# A Nanobody Against an Entotheonella Toxin

A phenylalanine projecting from a helix marked the site addressed on this target, a toxin from Entotheonella, or possibly one domain of it. Beside it ran an N-terminal strand of alternating charged and hydrophobic side chains.

Target sequence: MRLDYSYDDQKGAELRQRRNVGFEDVVRVFFKTHYWELRNDNPEQYLAIGELDDHFWSIVYEEWEDELGELLWLITFWPSTPREVERYYKYVYGE

Starting nanobody (VHH): QVQLQESGGGLVQAGGSLRLSCAASGTISSRDPMGWYRQAPGKQREWVAGIFSDGRTAYADFVKGRFTISRDNAKNTVFLQMNSLKPEDTAVYYCNRVRLSPSDPDLPWGKGTQVTVSS

The two are predicted to dock like this:
Amino acid sequence: MRLDYSYDDQKGAELRQRRNVGFEDVVRVFFKTHYWELRNDNPEQYLAIGELDDHFWSIVYEEWEDELGELLWLITFWPSTPREVERYYKYVYGE
Amino acid sequence: QVQLQESGGGLVQAGGSLRLSCAASGTISSRDPMGWYRQAPGKQREWVAGIFSDGRTAYADFVKGRFTISRDNAKNTVFLQMNSLKPEDTAVYYCNRVRLSPSDPDLPWGKGTQVTVSS
């Protein structure tokens, strides 16, 4: 089995209540061109920044791998800060 | 090397329907997440719909329930059912494997299939 995504159910519920948007909504960023960077080395965590309908989302995730395939473990997300949006534009359009 | 073959496009009047097919081969598994994309003349390619390995689907907001992505894992084929078509849906439609992990390689795009919606 190849790549899927998942998240902690309680964290997902908390974020949906607080932001009116859940992991299922923001994960759509991964279908589009997006910025990413390594955030931590141990465990390896990544930050993705992407655009959905003129809104920018920042998503922290891990890559998990097992016998069944790869899994994106989504940790948290927030509306991107102006500095994060700037990183997205630098990456996507260059300097 | 071509690993993706899009088909099913054509000319249709507004309000009509088309069903696009994407035959995948080579290193593309029937379990790989797949996406549909489109590109109109003079515009950048934009995401339309996606399907994950577990069958969960996702759509761009402009779809508004008009399109449905699906797959037949036995044939390694992905579909896009397009209903209530509008002239603004006119574009070349492409499928590709979705790169959800930074470690996944990019795959070249196929030739696409032209969809033309007349008013």
């Amino acid at each position: 089995m190849r790549l899927d995504y998942s998240y902690d159910d309680q964290k997902g519920a908390e974020l949906r209540q607080r932001r009116n948007v859940g992991f299922e909504d923001v994960v759509r960023v991964f279908f589009k061109t997006h910025y990413w960077e390594l955030r931590n080395d141990n465990p390896e965590q990544y930050l993705a920044i992407g655009e959905l309908d003129d809104h920018f989302w920042s998503i922290v995730y891990e890559e998990w791998e097992d016998e069944l395939g790869e899994l994106l473990w989504l940790i948290t997300f927030w509306p991107s800060t102006p500095r994060e949006v700037e990183r997205y534009y630098k990456y996507v359009y260059g300097e | 090397q071509v690993q993706l073959q899009e088909s099913g496009g054509g000319l249709v009047q507004a309000g009509g329907s088309l069903r696009l097919s994407c035959a995948a081969s080579g290193t593309i598994s029937s379990r790989d997440p797949m996406g549909w994309y489109r590109q109109a003349p003079g515009k950048q390619r934009e995401w339309v719909a996606g399907i994950f390995s577990d069958g969960r689907t996702a759509y761009a907001d402009f779809v508004k329930g008009r399109f449905t992505i699906s797959r037949d894992n036995a044939k390694n084929t992905v579909f896009l059912q397009m209903n209530s078509l509008k002239p603004e849906d006119t574009a070349v439609y492409y499928c590709n494997r979705v790169r959800l992990s930074p470690s996944d390689p990019d795959l070249p795009w196929g030739k696409g299939t032209q969809v033309t919606v007349s008013s």

Every structure and binding outcome described here was predicted by computation, and none was measured. Residues are numbered sequentially along each chain, not by an antibody scheme.

In the starting model, binder Trp47, Phe52, Ala58 and Val98 surrounded that phenylalanine, target Phe31. The binder's CDR2 loop hydrogen-bonded along the target strand from Leu3 to Tyr5, while CDR3 reached target Trp36 and Glu63. A script chose the replacements, building each candidate on the best design so far, the current lead.

## 1. Gly50 to Leu

Binder Gly50, in CDR2, only grazed target Phe31. Under its replacement by leucine, predicted affinity moved sharply downward. No reliable binding arrangement emerged, so the cause could only be inferred: there may have been no room for a bulky side chain beside the ring.

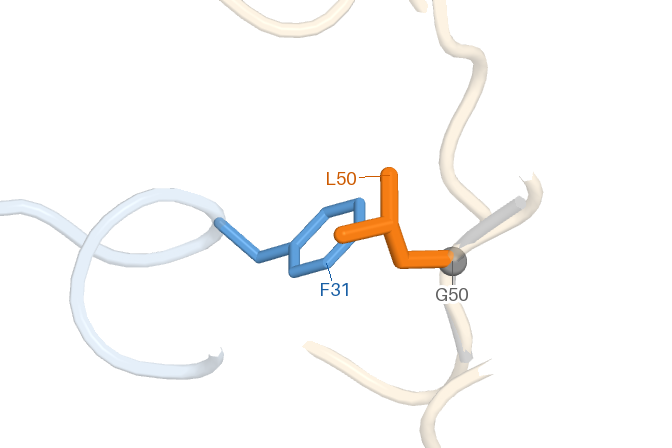
Binder Gly50 to Leu, laid onto the earlier pose near target Phe31, with the old residue gray, the new orange and the target blue. These views use one predicted model apiece and draw its polar contacts as dashes; the text counts only contacts that most of the models share.

## 2. Ser53 to Asn and Leu100 to Gly

Binder Ser53, in CDR2, touched target Arg2 and hydrogen-bonded to Leu3 and Asp4; binder Leu100, in CDR3, rested against target Leu3 and Phe30. Asparagine and glycine at these positions sent predicted binding far below the current lead. The complex could not be modelled with confidence. Disturbed strand bonding or lost hydrophobic contact could have been responsible.

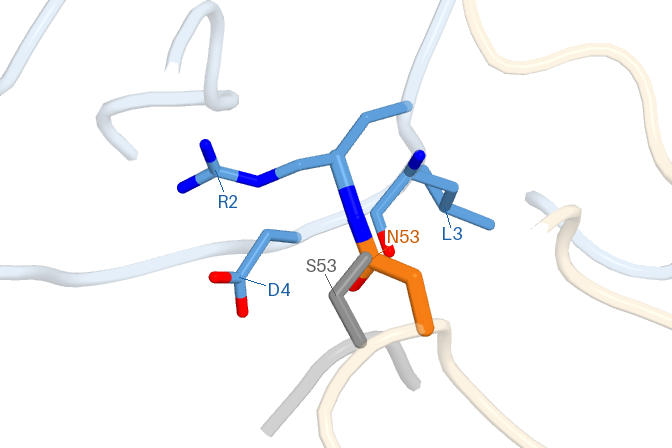
Binder Ser53 to Asn, with target Arg2, Leu3 and Asp4.

## 3. Ser53 to Val and Arg56 to Trp

Both binder residues held the target strand: Ser53 bonded to the backbone of Leu3, and Arg56 to the backbone and side chain of Tyr5. In the valine and tryptophan variant, the modelled interaction was greatly weakened, with no dependable pose. Greasier side chains probably served the polar strand edge poorly, though neither replacement could be blamed individually.

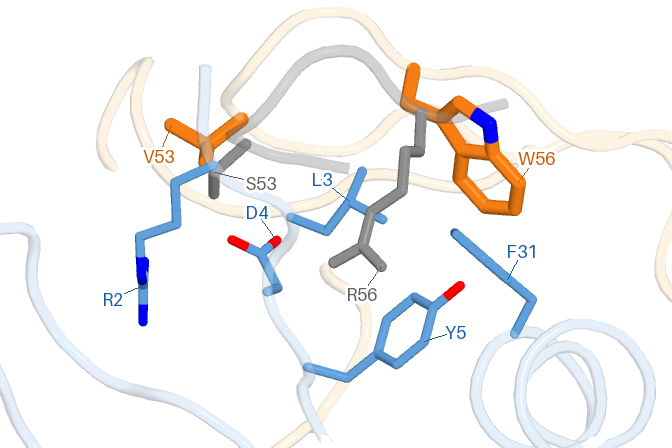
Binder Ser53 to Val and Arg56 to Trp, with target Arg2 through Tyr5 and Phe31.

## 4. Ser29 to Asp and Ser53 to Glu

Binder Ser29, in CDR1, had no consistent partner, whereas Ser53 lay against target Arg2, Leu3 and Asp4. Once both were made acidic, the predicted interaction was undermined. Asp29 remained unengaged. Glu53 formed a salt bridge with target Arg2, but gave up the bond to Leu3 and approached the negative Asp4, costs that plausibly outweighed the new attraction.

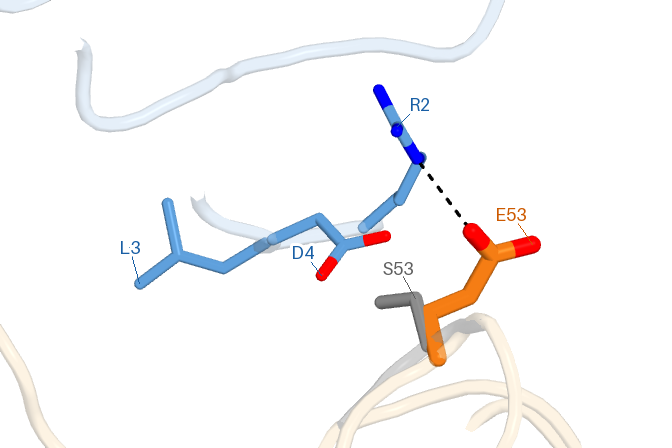
Binder Ser53 to Glu, with target Arg2, Leu3 and Asp4.

## 5. Ser101 to Asn

Binder Ser101, in CDR3, hydrogen-bonded to target Glu63. Asparagine, it seemed, left predicted affinity higher, and this candidate displaced the starting design as the current lead. Asn101 made no persistent contact with the target, so the contacts did not explain the gain.

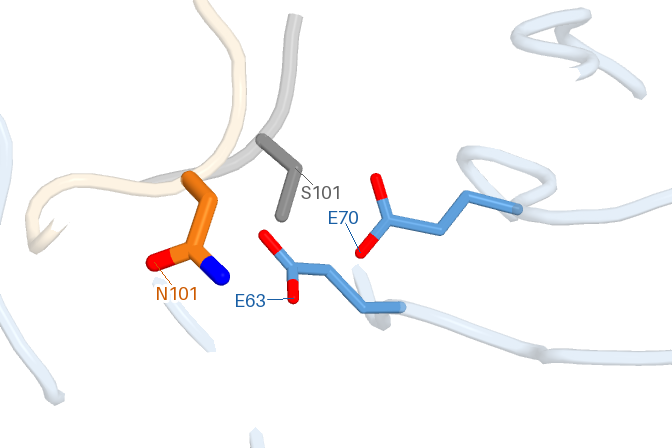
Binder Ser101 to Asn, with target Glu63 and Glu70.

## 6. Arg56 to Asn and Val98 to Ile

Binder Arg56 held target Tyr5, and binder Val98, in CDR3, leaned on target Phe31. Under the two replacements, computed affinity fell steeply.

Ile98 kept its partner. Asn56 still bonded to the side chain of target Tyr5 but left its backbone, engaging target Glu24 and Arg28 instead. The binder shifted, and its Tyr37 and Tyr59 lost their bonds to target Phe31 and Arg28. The shorter asparagine may have favored this displacement, but its effect was not isolated.

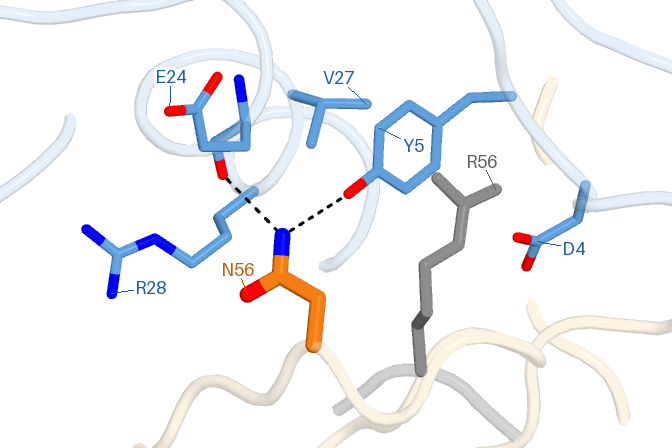
Binder Arg56 to Asn, with target Asp4, Tyr5, Glu24, Val27 and Arg28.

## 7. Phe52 to Leu

Binder Phe52, in CDR2, spanned target Asp4 and Tyr5 on the strand and Val27 and Phe31 on the helix. With leucine there, predicted binding was far down against the current lead, and no trustworthy pose was found. A smaller, branched side chain probably could not bridge both elements as a broad ring did.

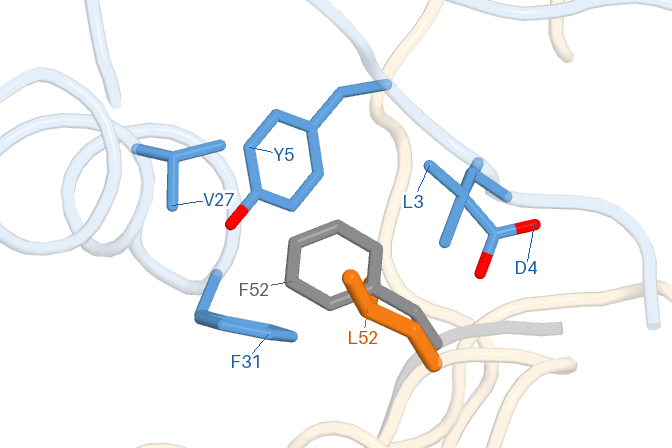
Binder Phe52 to Leu, with target Leu3, Asp4, Tyr5, Val27 and Phe31.

## 8. Pro33 to Ala and Phe52 to Trp

In the current lead, binder Pro33 of CDR1 had no stable contact, while Phe52 lay between the target's strand and helix. In the alanine and tryptophan variant, the predicted interaction was strengthened, and both replacements were carried forward.

Binder Ala33, Trp52 and Val98 all now met target Leu3, and Trp52 retained target Tyr5, Val27 and Phe31. Target Asp4 gained a salt bridge to binder Arg56 but lost a bond to binder Ser53. Fuller burial of Leu3 was a likely benefit, although this candidate could not apportion the credit.

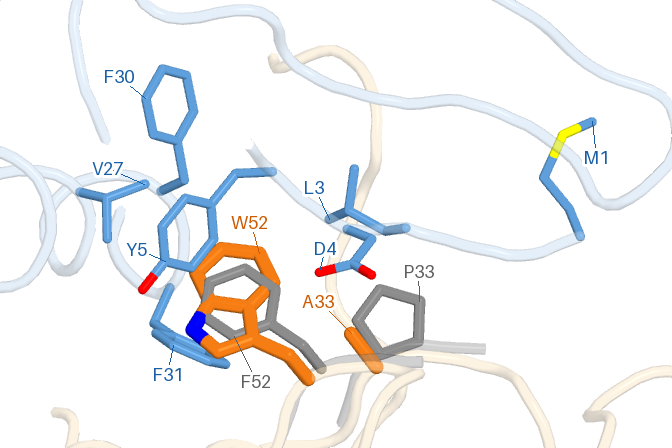
Binder Pro33 to Ala and Phe52 to Trp, with target residues including Leu3, Tyr5, Val27 and Phe31.

## 9. Asp32 to Phe and Ala33 to Ile

In CDR1, binder Asp32 bonded to the backbone of target Met1, and binder Ala33 touched target Leu3. Once phenylalanine and isoleucine were introduced, the modelled interaction was severely undermined. Phe32 found no lasting partner, Ile33 met target Phe31, and binder Trp52 and Ser53 each lost a contact with target Leu3. Despite new contacts at target Asp4, the added bulk appeared to loosen the hold on the start of the strand.

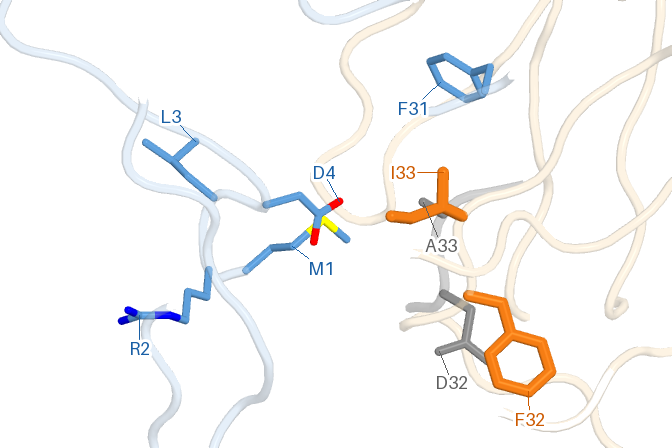
Binder Asp32 to Phe and Ala33 to Ile, with target Met1 through Asp4 and Phe31.

## 10. Arg56 to Leu

Binder Arg56 paired with target Asp4 and both bonded to and lay against target Tyr5. Leucine appeared to leave predicted affinity much lower. It merely brushed Tyr5, and the main-chain bond between binder Ser53 and target Leu3 also vanished. This single replacement suggested that the position needed arginine's reach and hydrogen-bond donors.

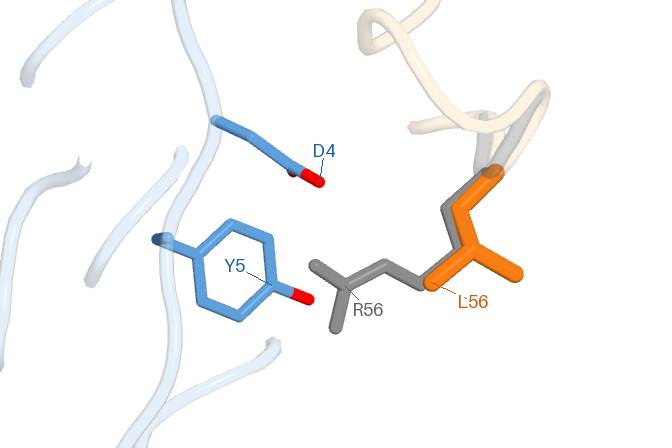
Binder Arg56 to Leu, with target Asp4 and Tyr5.

## 11. Pro102 to His

Binder Pro102, in CDR3, sat against target His34 and Trp36. Under the change to histidine, predicted affinity moved upward, and the candidate became the current lead. His102 kept target Trp36 and exchanged His34 for Tyr46, aromatic neighbors that may have suited its flat ring. Elsewhere, binder Trp52 added target Asp4 and Leu72, and binder Ser53 regained its bond to Asp4, although binder Arg56 lost its salt bridge.

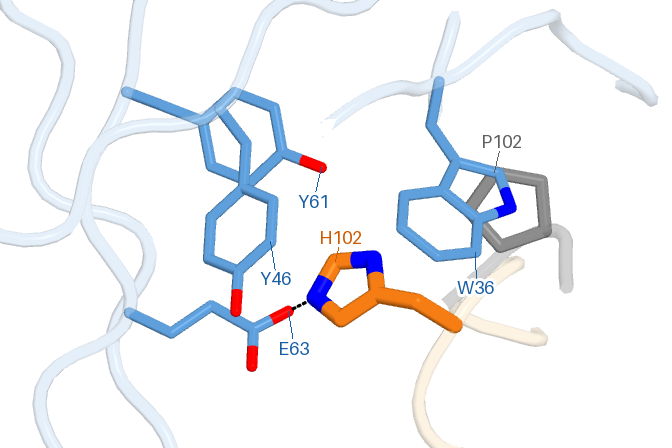
Binder Pro102 to His, the old binder laid onto the new pose, with target Trp36, Tyr46, Tyr61 and Glu63.

## 12. Trp52 to Phe and Asp54 to Ser

Binder Trp52 covered the target's strand, helix and Leu72; binder Asp54 bonded through its backbone to target Asp4 despite their like charges. Phenylalanine and serine brought predicted binding down relative to the current lead. Ser54 removed the repulsion and added a bond to Asp4, but Phe52 fell short of Leu72, and binder Arg56 lost its bond to the side chain of target Tyr5. The smaller ring may have cost more than charge relief returned, though the effects were not separated.

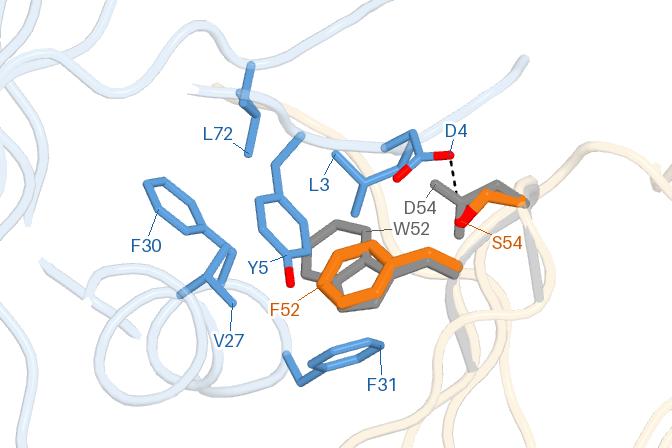
Binder Trp52 to Phe and Asp54 to Ser, with target residues including Asp4, Tyr5, Phe31 and Leu72.

## 13. Ser53 to Arg

Binder Ser53 bonded to the backbone of target Leu3 through both its hydroxyl and its main chain. In the arginine variant, the computed interaction was much weakened. Arg53 formed a salt bridge with target Asp4 and reached Glu70, but the Leu3 bonds disappeared. Binder Ala33 and Trp52 also left Leu3, and binder Asp32 lost its bond to target Met1. The long side chain apparently gained an ion pair at the expense of the surrounding fit.

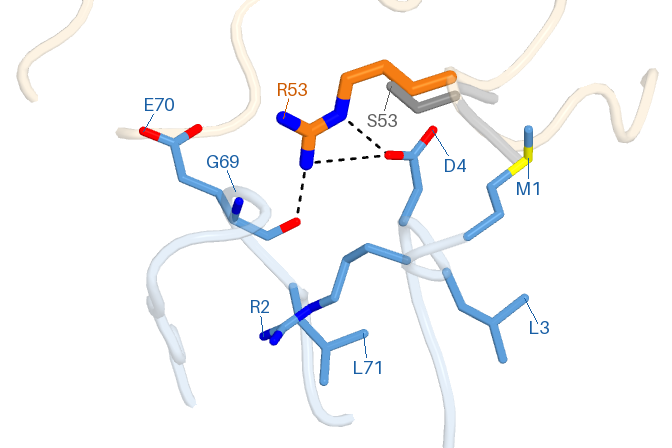
Binder Ser53 to Arg, with target residues including Met1, Leu3, Asp4 and Glu70.

## 14. Ile51 to Thr and Leu100 to Pro

Binder Ile51, in CDR2, scarcely reached target Phe31, while binder Leu100 contacted target Leu3, Phe30 and Leu72. Once both were replaced, the predicted interaction was essentially preserved, and the current lead was retained. Thr51 stayed marginal, and Pro100 touched target Met1 instead. The leucine's hydrophobic contacts were perhaps less valuable than they looked.

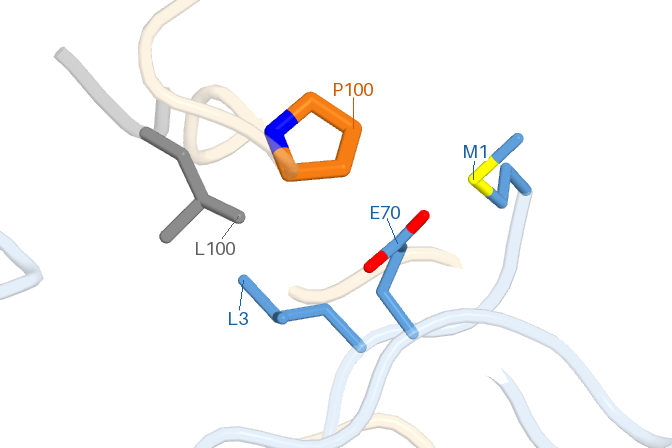
Binder Leu100 to Pro, the old binder laid onto the new pose, with target Met1, Leu3 and Glu70.

## 15. Ser53 to Tyr

Binder Ser53 nestled against target Arg2 and Leu3, its hydroxyl bonded to the Leu3 backbone. Tyrosine seemed to leave predicted affinity lower. Tyr53 kept the main-chain bonds to target Leu3 and Asp4 but lacked the side-chain bond, and binder Asp32 lost its bond to target Met1. A hydroxyl at the far end of a ring presumably could not stand in for serine's.

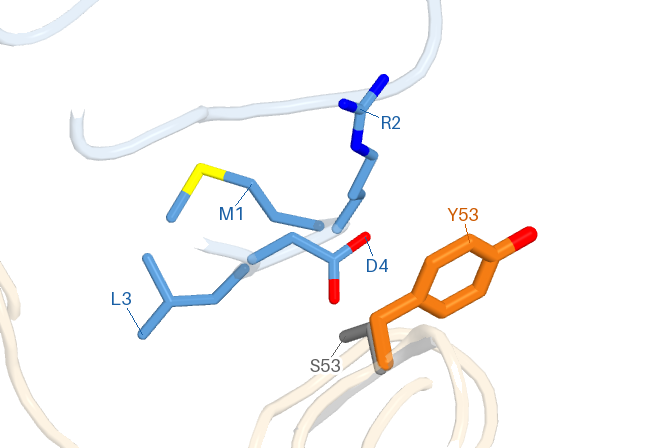
Binder Ser53 to Tyr, with target Met1, Arg2, Leu3 and Asp4.

## 16. Arg31 to Leu and Leu100 to Ser

Binder Arg31, in CDR1, skimmed target Arg2, and binder Leu100 lay on target Leu3, Phe30 and Leu72. Under these replacements, modelled affinity hardly moved, and neither was kept. Leu31 made only glancing contacts, Ser100 bonded to target Glu70, and binder His102 left target Trp36. Position 100 again looked tolerant, although gains and losses might have cancelled.

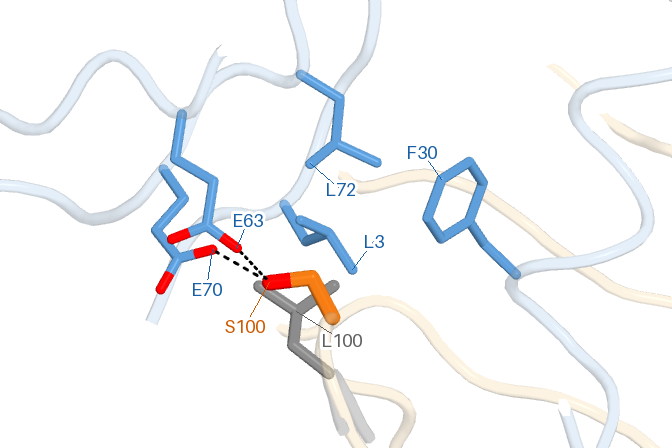
Binder Leu100 to Ser, with target Leu3, Phe30, Glu63, Glu70 and Leu72.

## 17. Arg31 to Asp

Binder Arg31 lay just within reach of the similarly charged target Arg2. With aspartate there, predicted binding was about flat, and the current lead stood. Asp31 formed a salt bridge with Arg2, and the backbone of binder Ser53 also bonded to that residue. An ion pair at the rim may have done little more than repay the cost of displacing water.

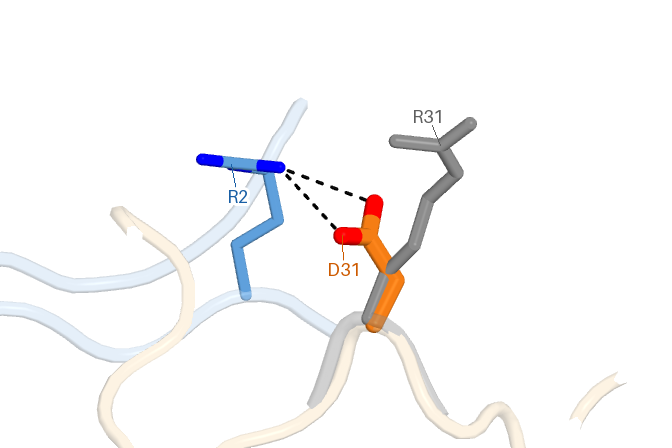
Binder Arg31 to Asp, with target Arg2.

## 18. Asp54 to Gly and Arg56 to Leu

Binder Asp54 and Arg56 hydrogen-bonded to target Asp4 and Tyr5, respectively. In the glycine and leucine variant, the predicted interaction was greatly weakened. The binder adopted a different pose, in which Gly54 hardly met Asp4 and Leu56 lay against target Asp4, Tyr5 and Phe31 without hydrogen bonds. Leu56 had already been damaging alone and might have sufficed here, leaving the glycine's effect unknown.

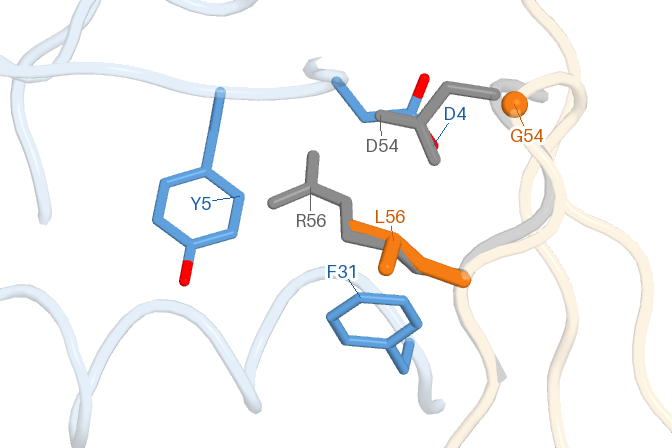
Binder Asp54 to Gly and Arg56 to Leu, the old binder laid onto the new pose, with target Asp4, Tyr5 and Phe31.

## The resulting design

Candidate 11 was the best overall, carrying Pro33 to Ala, Phe52 to Trp, Ser101 to Asn and Pro102 to His. Its interface was modelled confidently, and its predicted binding was far better than that of the starting nanobody.

Final sequence: QVQLQESGGGLVQAGGSLRLSCAASGTISSRDAMGWYRQAPGKQREWVAGIWSDGRTAYADFVKGRFTISRDNAKNTVFLQMNSLKPEDTAVYYCNRVRLNHSDPDLPWGKGTQVTVSS

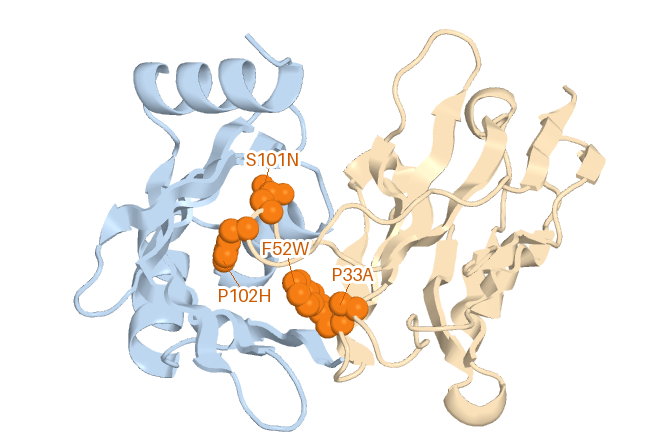
The final complex, with the target pale blue, the binder pale orange and side chains differing from the start as orange spheres.

## What the target asked of a binder

The predictions favored a CDR2 fitted closely to the target's N-terminal strand. That meant a large aromatic at binder position 52, tryptophan in the best design, bridging to target Val27 and Phe31; a small serine at 53 bonding to the backbone of target Leu3; and arginine at 56 holding target Tyr5. Binder Tyr37, Trp47, Tyr59 and Asp61 engaged the target helix around Arg28 and Phe31 but were never varied.

Around this core, the predictions favored binder Asp32 with a compact Ala33, asparagine at 101 for unexplained reasons, and histidine at 102 against target Trp36 and Tyr46. Binder positions 31 and 100 accepted quite different side chains. The predictions disfavored bulk at 50, 53 or the 32–33 pair, and leucine at 52 or 56. New salt bridges from position 53 did not make up for lost hydrogen bonding to the target's backbone.